Researcher: The target is thioredoxin TrxC from Pseudomonadota, with this sequence: MSTSTLQLDCPHCHTTNRIPEARVNDGPRCGACKAPILSGAPLSLTQANFMPLARSLDKPLLVDFWAPWCAPCRSFAPTYSQVAQQRNDVVFAKVDTEAESFLGQQFGIRSIPTLALFKRGQELARISGALPASELGRWIDTASNS

The starting antibody Fv, with its heavy (HC) and light (LC) chains each numbered sequentially, is: VH: QVQLQESGAEVMKPGASVKISCKATGYSFAYSIMEWVKQRPGHGLEWIGEIAIRLGSTYYNEKFKGKATFTADTSSNTAYMQLSSLTSEDSAVYYCARTYLSTTYWGQGTTLTVSS VL: DIELTQSPATLSVTPGDSVSLSCRASQSVLNNLHWYQQKSHESPRLLIKYASILASGIPSRFSGSGSGTDFTLSINSVETEDFGMYFCQQDRSRPLTFGGGTKLEIK

The predicted pose of the binder on its target:
């Protein structure tokens, strides 16, 4: 019935891709650079695609809420990207709260950076402040509860 | 200018339920969260939990699961907290609060007295 | 849950004195530690955010320091309007928690 599509910017080359919601779990690749859209680097999300993606994914969705003016956020970004390169069992995403202020307000983001883990559209856990890579990995594992 | 106006003081008997309201103005209520905080003399401040208004999703401090229930009405810009099965330990001042990027605005507080 | 322990419970001072209030967390909260003032019959008022950043409209005699587990609120010349309760609050992780408070009172 529904042929709803998501518009996602490739996290590797930044080309906008249109992906059917029904195929989001099929390992979609960028039409331009051929890289996986949902792995290897953090995906930038917007008000329009956040909840449709979060509800449609089989894997957990981890979101880094950040802003360009936030020095701790900028210092944390390389660590977040590094872990995103190493793990494909979680979809890594980020939300610029300056550009997407309603998303930050909607989720009650009180300080940045804040990490929030979602499964099937539901928030499972959050933590505010940066983490070293090893602690981030452990936090994801604990929050995912395997 | 953000303003949170809570409902008036309540006197209740043990075992009853009460619903405290918090009317918000001066910001985008639907695209926000509302927090609730309990303050008893001698026990300080306790965070009860929060509701994401548009999403309807809630998070409760474990201490208050089963005690507190959050709801909201976007047409009236009003958040609600229901407290059930009241005991004397529920006697306190209850605040609603809204925080965005480390700025917090508080309601004036609702005094609840539970007595036999 | 992250416990916050404030000390002392009460500080009795004369206007003009300088004071320091302590908040200690049971585990690291990085700089996710905020300070509030509450006067009798009033709602809490934010003083310091992120351990050290003065909130809008707060006099410069207030300052905050610390990170991780040990934090200090300093008042560099207490004025009569400063008497009341002070408490710290962390938002590193849920549930959010508050310290038990320090009462600042006139000697």

Modeller: All structures here are computer models, and their effects on binding are predicted from the modelled interfaces, not measured.

Researcher: The first trial is LC p.Arg94Lys. How does it fare?

Modeller: It is a poorer predicted binder than the starting design. LC Arg94, in CDR-L3, forms a salt bridge with target Glu123 and lies against target Arg126 despite their like charges. Lysine yields no reliable pose, which suggests that arginine's reach or flat guanidinium group matters beyond its charge.

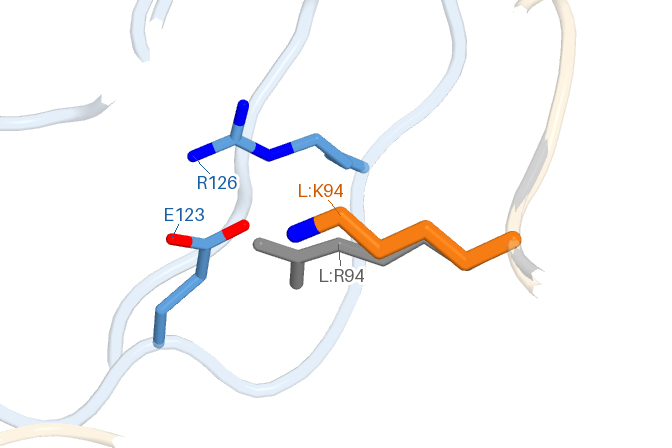
LC p.Arg94Lys is overlaid on the earlier pose, with the old side chain gray, the new one orange, and target Glu123 and Arg126 blue. The close-ups each come from a single predicted structure, whose polar contacts are dashed; some don't hold up in repeat predictions, and the text doesn't count them.

Researcher: What about HC p.Arg54Tyr, LC p.Tyr50Asn and LC p.Arg92Lys together?

Modeller: They come out far ahead in the prediction, and all three enter the running best. In CDR-H2, HC Tyr54 packs against target Gln106, where arginine made a hydrogen bond. In CDR-L2, LC Asn50 loses the tyrosine's contact with target Ser111.

In CDR-L3, LC Lys92 keeps the packing on target Ile127 and the backbone pairing with Ser128, but trades hydrogen bonds to the Ser128 and Ala130 backbone for a salt bridge with Glu135. HC Leu101 also gains a backbone hydrogen bond with target Arg110. No single edit can take the credit.

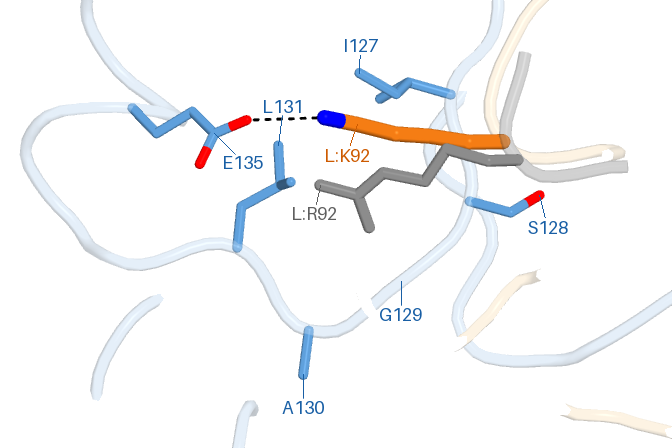
LC p.Arg92Lys is shown with target Ile127 through Leu131 and Glu135.

Researcher: What does HC p.Leu55Trp do?

Modeller: It gives a better predicted binder and is carried forward. In the running best, this CDR-H2 leucine touches only target Phe107. Tryptophan spans Met51, Gln106 and Phe107 and hydrogen-bonds to the Gln106 backbone, so its broad ring probably covers this largely nonpolar patch more fully. Elsewhere, LC Asp91 gains a salt bridge with target Arg110, while LC Leu30 loses touch with target Leu131.

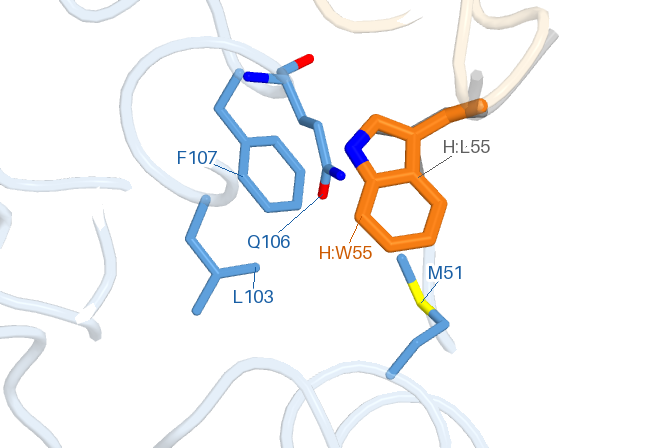
HC p.Leu55Trp is shown with target Met51, Leu103, Gln106 and Phe107.

Researcher: And HC p.Trp55Tyr?

Modeller: That comes out behind in the prediction, so tryptophan stays. Tyrosine touches the same three target residues and hydrogen-bonds to Gln106 itself instead of its backbone. Such similar contacts leave the loss unclear, though a hydroxyl may sit poorly on this patch.

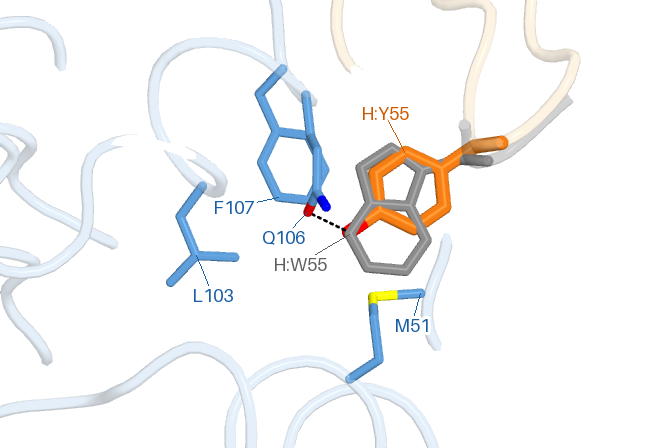
HC p.Trp55Tyr is shown with target Met51, Leu103, Gln106 and Phe107.

Researcher: How does HC p.Tyr54Gly compare?

Modeller: It is a far poorer predicted binder than the running best. Glycine has no side chain to rest on target Gln106, and HC Tyr31 also loses its packing and backbone hydrogen bond there. The ring at HC 54 may help seat the neighbouring loop as well as its own.

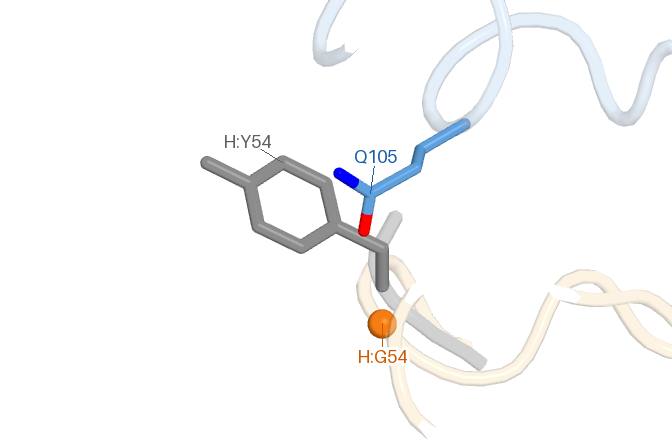
HC p.Tyr54Gly is shown near target Gln105, with the old binder overlaid on the new pose.

Researcher: What happens with HC p.Tyr54Asp, HC p.Trp55Tyr and LC p.Asn31Arg?

Modeller: The set falls far behind in the prediction. It changes both rings that contact target Gln106 from CDR-H2, and adds a charge at a CDR-L1 position with no stable target contact. No dependable pose emerges. HC Tyr55 is already unfavorable alone, but the share of each edit is unknown.

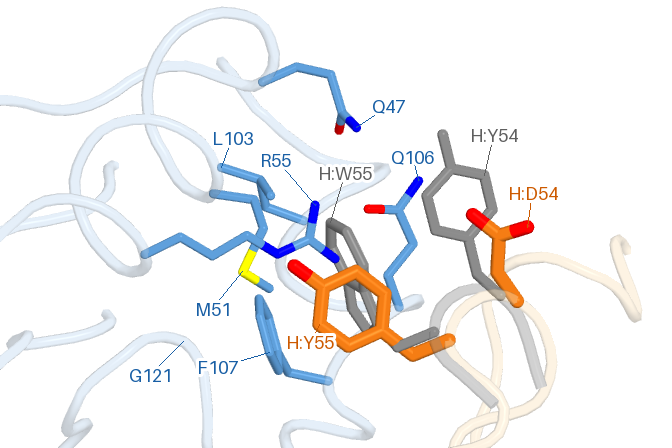
HC p.Trp55Tyr and p.Tyr54Asp are overlaid on the earlier pose near target residues including Met51, Gln106 and Phe107.

Researcher: And HC p.Tyr54Phe with HC p.Thr99His and LC p.Arg94Gly?

Modeller: This is a far poorer predicted binder, with no trustworthy pose. Phenylalanine keeps a ring at HC 54, but histidine replaces a CDR-H3 threonine that both hydrogen-bonds to and packs against target Arg110. Glycine removes the partner of target Glu123. Either of those changes could be costly, so this says little about phenylalanine itself.

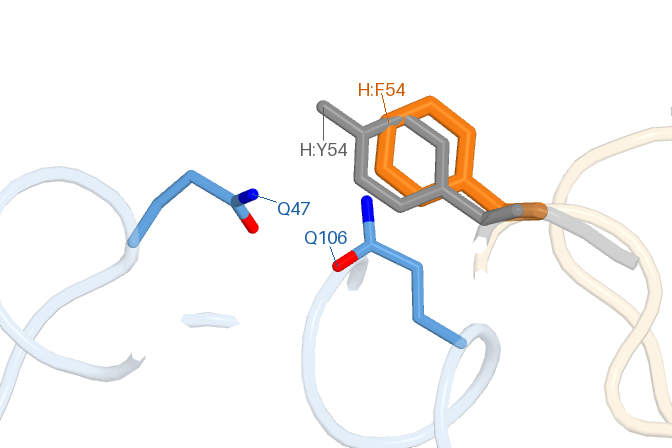
HC p.Tyr54Phe is overlaid on the earlier pose near target Gln47 and Gln106.

Researcher: What is the effect of HC p.Tyr31Ser, in CDR-H1?

Modeller: The variant comes out behind in the prediction. Serine keeps the backbone pairing with target Gln106 and touches Phe102, but lacks the ring's packing on Gln106. New hydrogen bonds run to target Gln106 from the backbones of HC Ala30 and Ser31, and to target Gln105 from HC Ser32. They apparently do not make up for the lost nonpolar bulk.

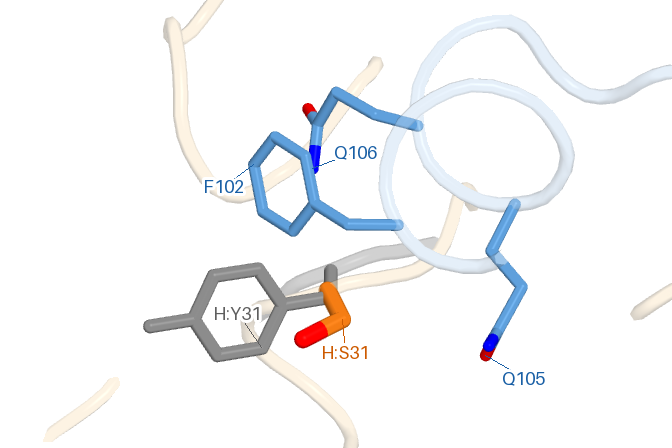
HC p.Tyr31Ser is shown with target Phe102, Gln105 and Gln106.

Researcher: What about LC p.Asn50Tyr, which restores the starting residue?

Modeller: It is a better predicted binder and becomes the running best. Asparagine makes no lasting contact, whereas tyrosine packs on target Ser111 and hydrogen-bonds to the Ile112 backbone, probably because it is long enough to reach that loop. LC Asp91 also gains hydrogen bonds to target Ser111 and Ser128. The earlier triple edit thus seems to have succeeded despite its asparagine.

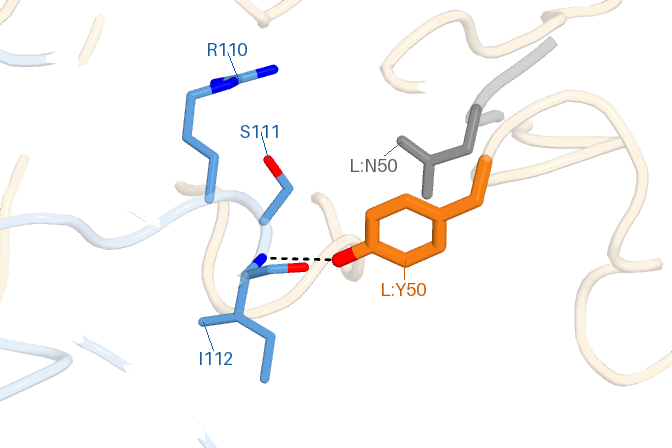
LC p.Asn50Tyr is shown with target Arg110, Ser111 and Ile112.

Researcher: How does HC p.Thr99Gln fare?

Modeller: It lands far behind in the prediction. Threonine offers target Arg110 a hydroxyl and a small packing surface close to the backbone. Glutamine can hydrogen-bond too, but gives no credible pose, perhaps because it is too long for the space.

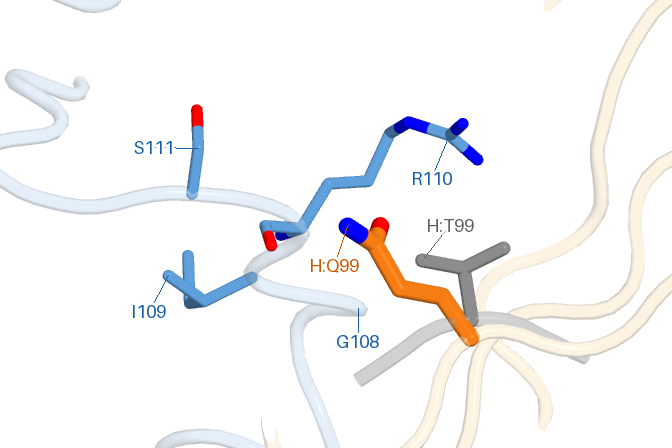
HC p.Thr99Gln is overlaid on the earlier pose near target Gly108 through Ser111.

Researcher: And HC p.Trp55Phe?

Modeller: The two are about level in the prediction, and tryptophan is kept. Both rings pack on target Met51, Gln106 and Phe107. An aromatic face seems sufficient, which supports the idea that tyrosine's drawback here is its hydroxyl rather than its size.

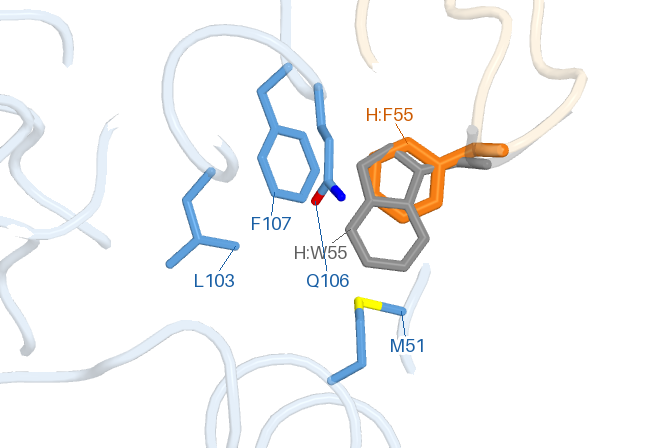
HC p.Trp55Phe is shown with target Met51, Leu103, Gln106 and Phe107.

Researcher: What comes of HC p.Tyr54Phe, p.Thr99Ile and p.Tyr100Gly together?

Modeller: They make a far poorer predicted binder. Isoleucine lacks the hydroxyl that threonine offers target Arg110. Glycine removes a CDR-H3 ring that packs on target Gly104 and Gln105 and hydrogen-bonds to the Ser101 backbone. HC 54 keeps its ring but loses its hydroxyl. The pose is too uncertain to read, and the effects cannot be separated.

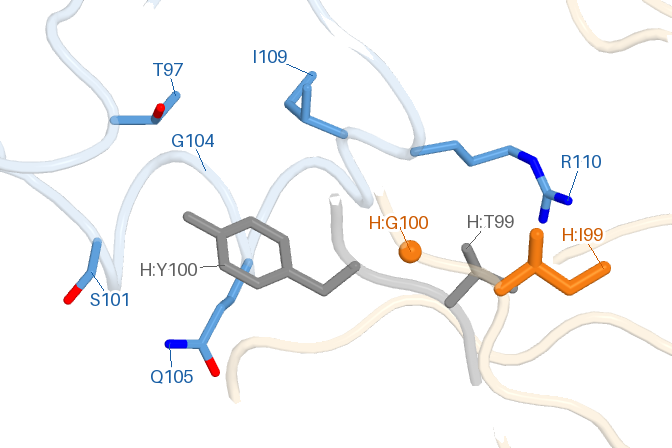
HC p.Tyr100Gly and p.Thr99Ile are overlaid on the earlier pose near target residues including Ser101, Gly104, Gln105 and Arg110.

Researcher: What does HC p.Tyr31Ile do?

Modeller: Predicted binding is essentially unchanged, and tyrosine stays. Isoleucine keeps the packing on target Phe102 and the backbone pairing with Gln106, though it no longer packs on Gln106. Taken with the serine result, this suggests that the position needs hydrophobic bulk, but not necessarily a ring.

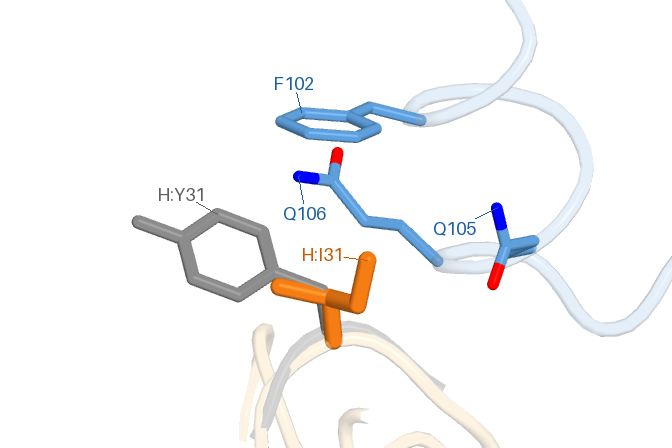
HC p.Tyr31Ile is shown with target Phe102, Gln105 and Gln106.

Researcher: How about HC p.Tyr31Val, HC p.Ser32Gly and LC p.Arg94Tyr?

Modeller: That combination trails far behind in the prediction, without a reliable pose. Valine shrinks the side chain facing target Phe102, glycine replaces a serine that only grazes target Gln105, and tyrosine cannot form the salt bridge with target Glu123. This trial alone cannot tell which matters most.

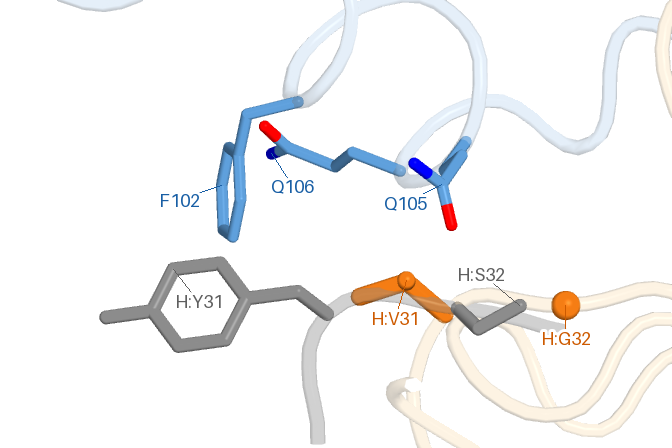
HC p.Tyr31Val and p.Ser32Gly are shown with target Phe102, Gln105 and Gln106.

Researcher: What happens with HC p.Tyr54Ala?

Modeller: The result is a far poorer predicted binder. Alanine makes no consistent target contact, and HC Tyr31 again stops packing on target Gln106. Since alanine fares like glycine, the missing ring is a likelier cause than added backbone flexibility.

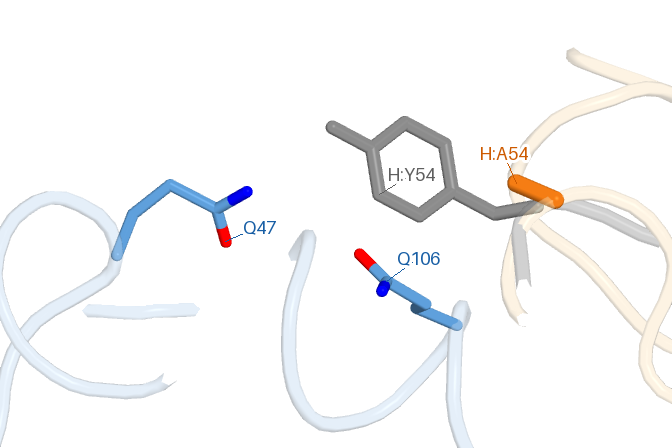
HC p.Tyr54Ala is shown with target Gln47 and Gln106.

Researcher: And LC p.Arg94Tyr by itself?

Modeller: It comes out far behind in the prediction, and no convincing pose forms. A ring might stack on target Arg126, but offers Glu123 no countercharge. This edit could account for the earlier loss in combination, so HC Val31 and Gly32 remain unjudged.

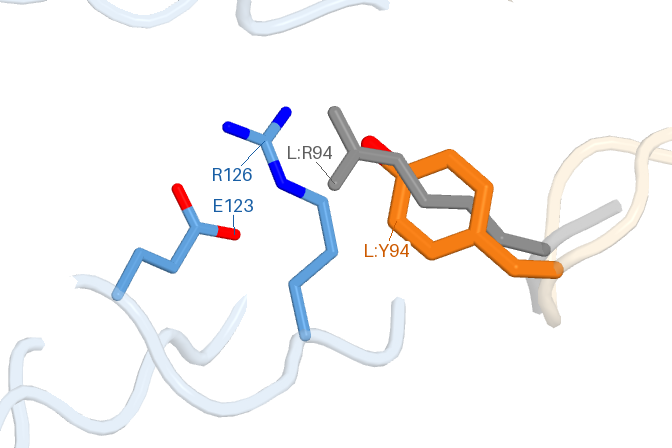
LC p.Arg94Tyr is overlaid on the earlier pose near target Glu123 and Arg126.

Researcher: Which design is best overall?

Modeller: The one carrying HC p.Arg54Tyr, HC p.Leu55Trp and LC p.Arg92Lys, with LC Tyr50 restored. It is a far better predicted binder than the start, and its interface is modelled with confidence.

Its sequence is: VH: QVQLQESGAEVMKPGASVKISCKATGYSFAYSIMEWVKQRPGHGLEWIGEIAIYWGSTYYNEKFKGKATFTADTSSNTAYMQLSSLTSEDSAVYYCARTYLSTTYWGQGTTLTVSS VL: DIELTQSPATLSVTPGDSVSLSCRASQSVLNNLHWYQQKSHESPRLLIKYASILASGIPSRFSGSGSGTDFTLSINSVETEDFGMYFCQQDKSRPLTFGGGTKLEIK

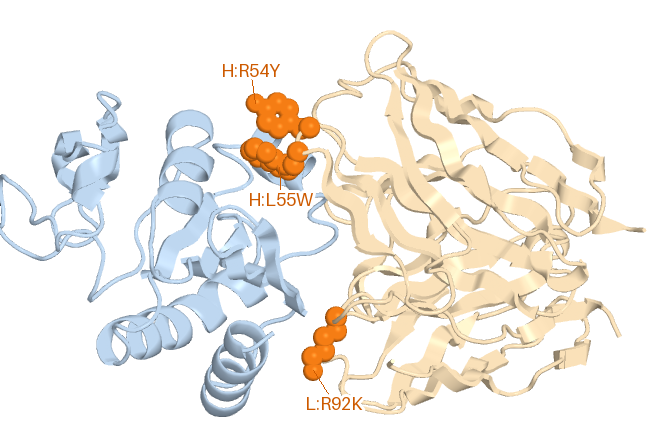
The final complex shows the target in pale blue and the binder in pale orange, with side chains that differ from the start as orange spheres.

Researcher: So what does this target want from a binder?

Modeller: Around target Met51, Phe102, Gln106 and Phe107, the predictions favor broad packing: tyrosine at HC 54, tryptophan or phenylalanine at HC 55, and tyrosine or isoleucine at HC 31. HC Tyr100 covers the nearby target Gly104 and Gln105, though it is not tested alone.

At target Arg110, they favor the compact, polar HC Thr99, with HC Glu35 and LC Asp91 supplying salt bridges in the model. The adjoining target Ser111 and Ile112 suit tyrosine at LC 50. Target Glu123 favors arginine at LC 94, while LC Lys92 pairs with target Glu135, although its separate benefit is unknown.

The predictions argue against tiny residues at HC 54, tyrosine at HC 55, serine at HC 31, glutamine at HC 99, asparagine at LC 50, and replacing LC Arg94, even with lysine.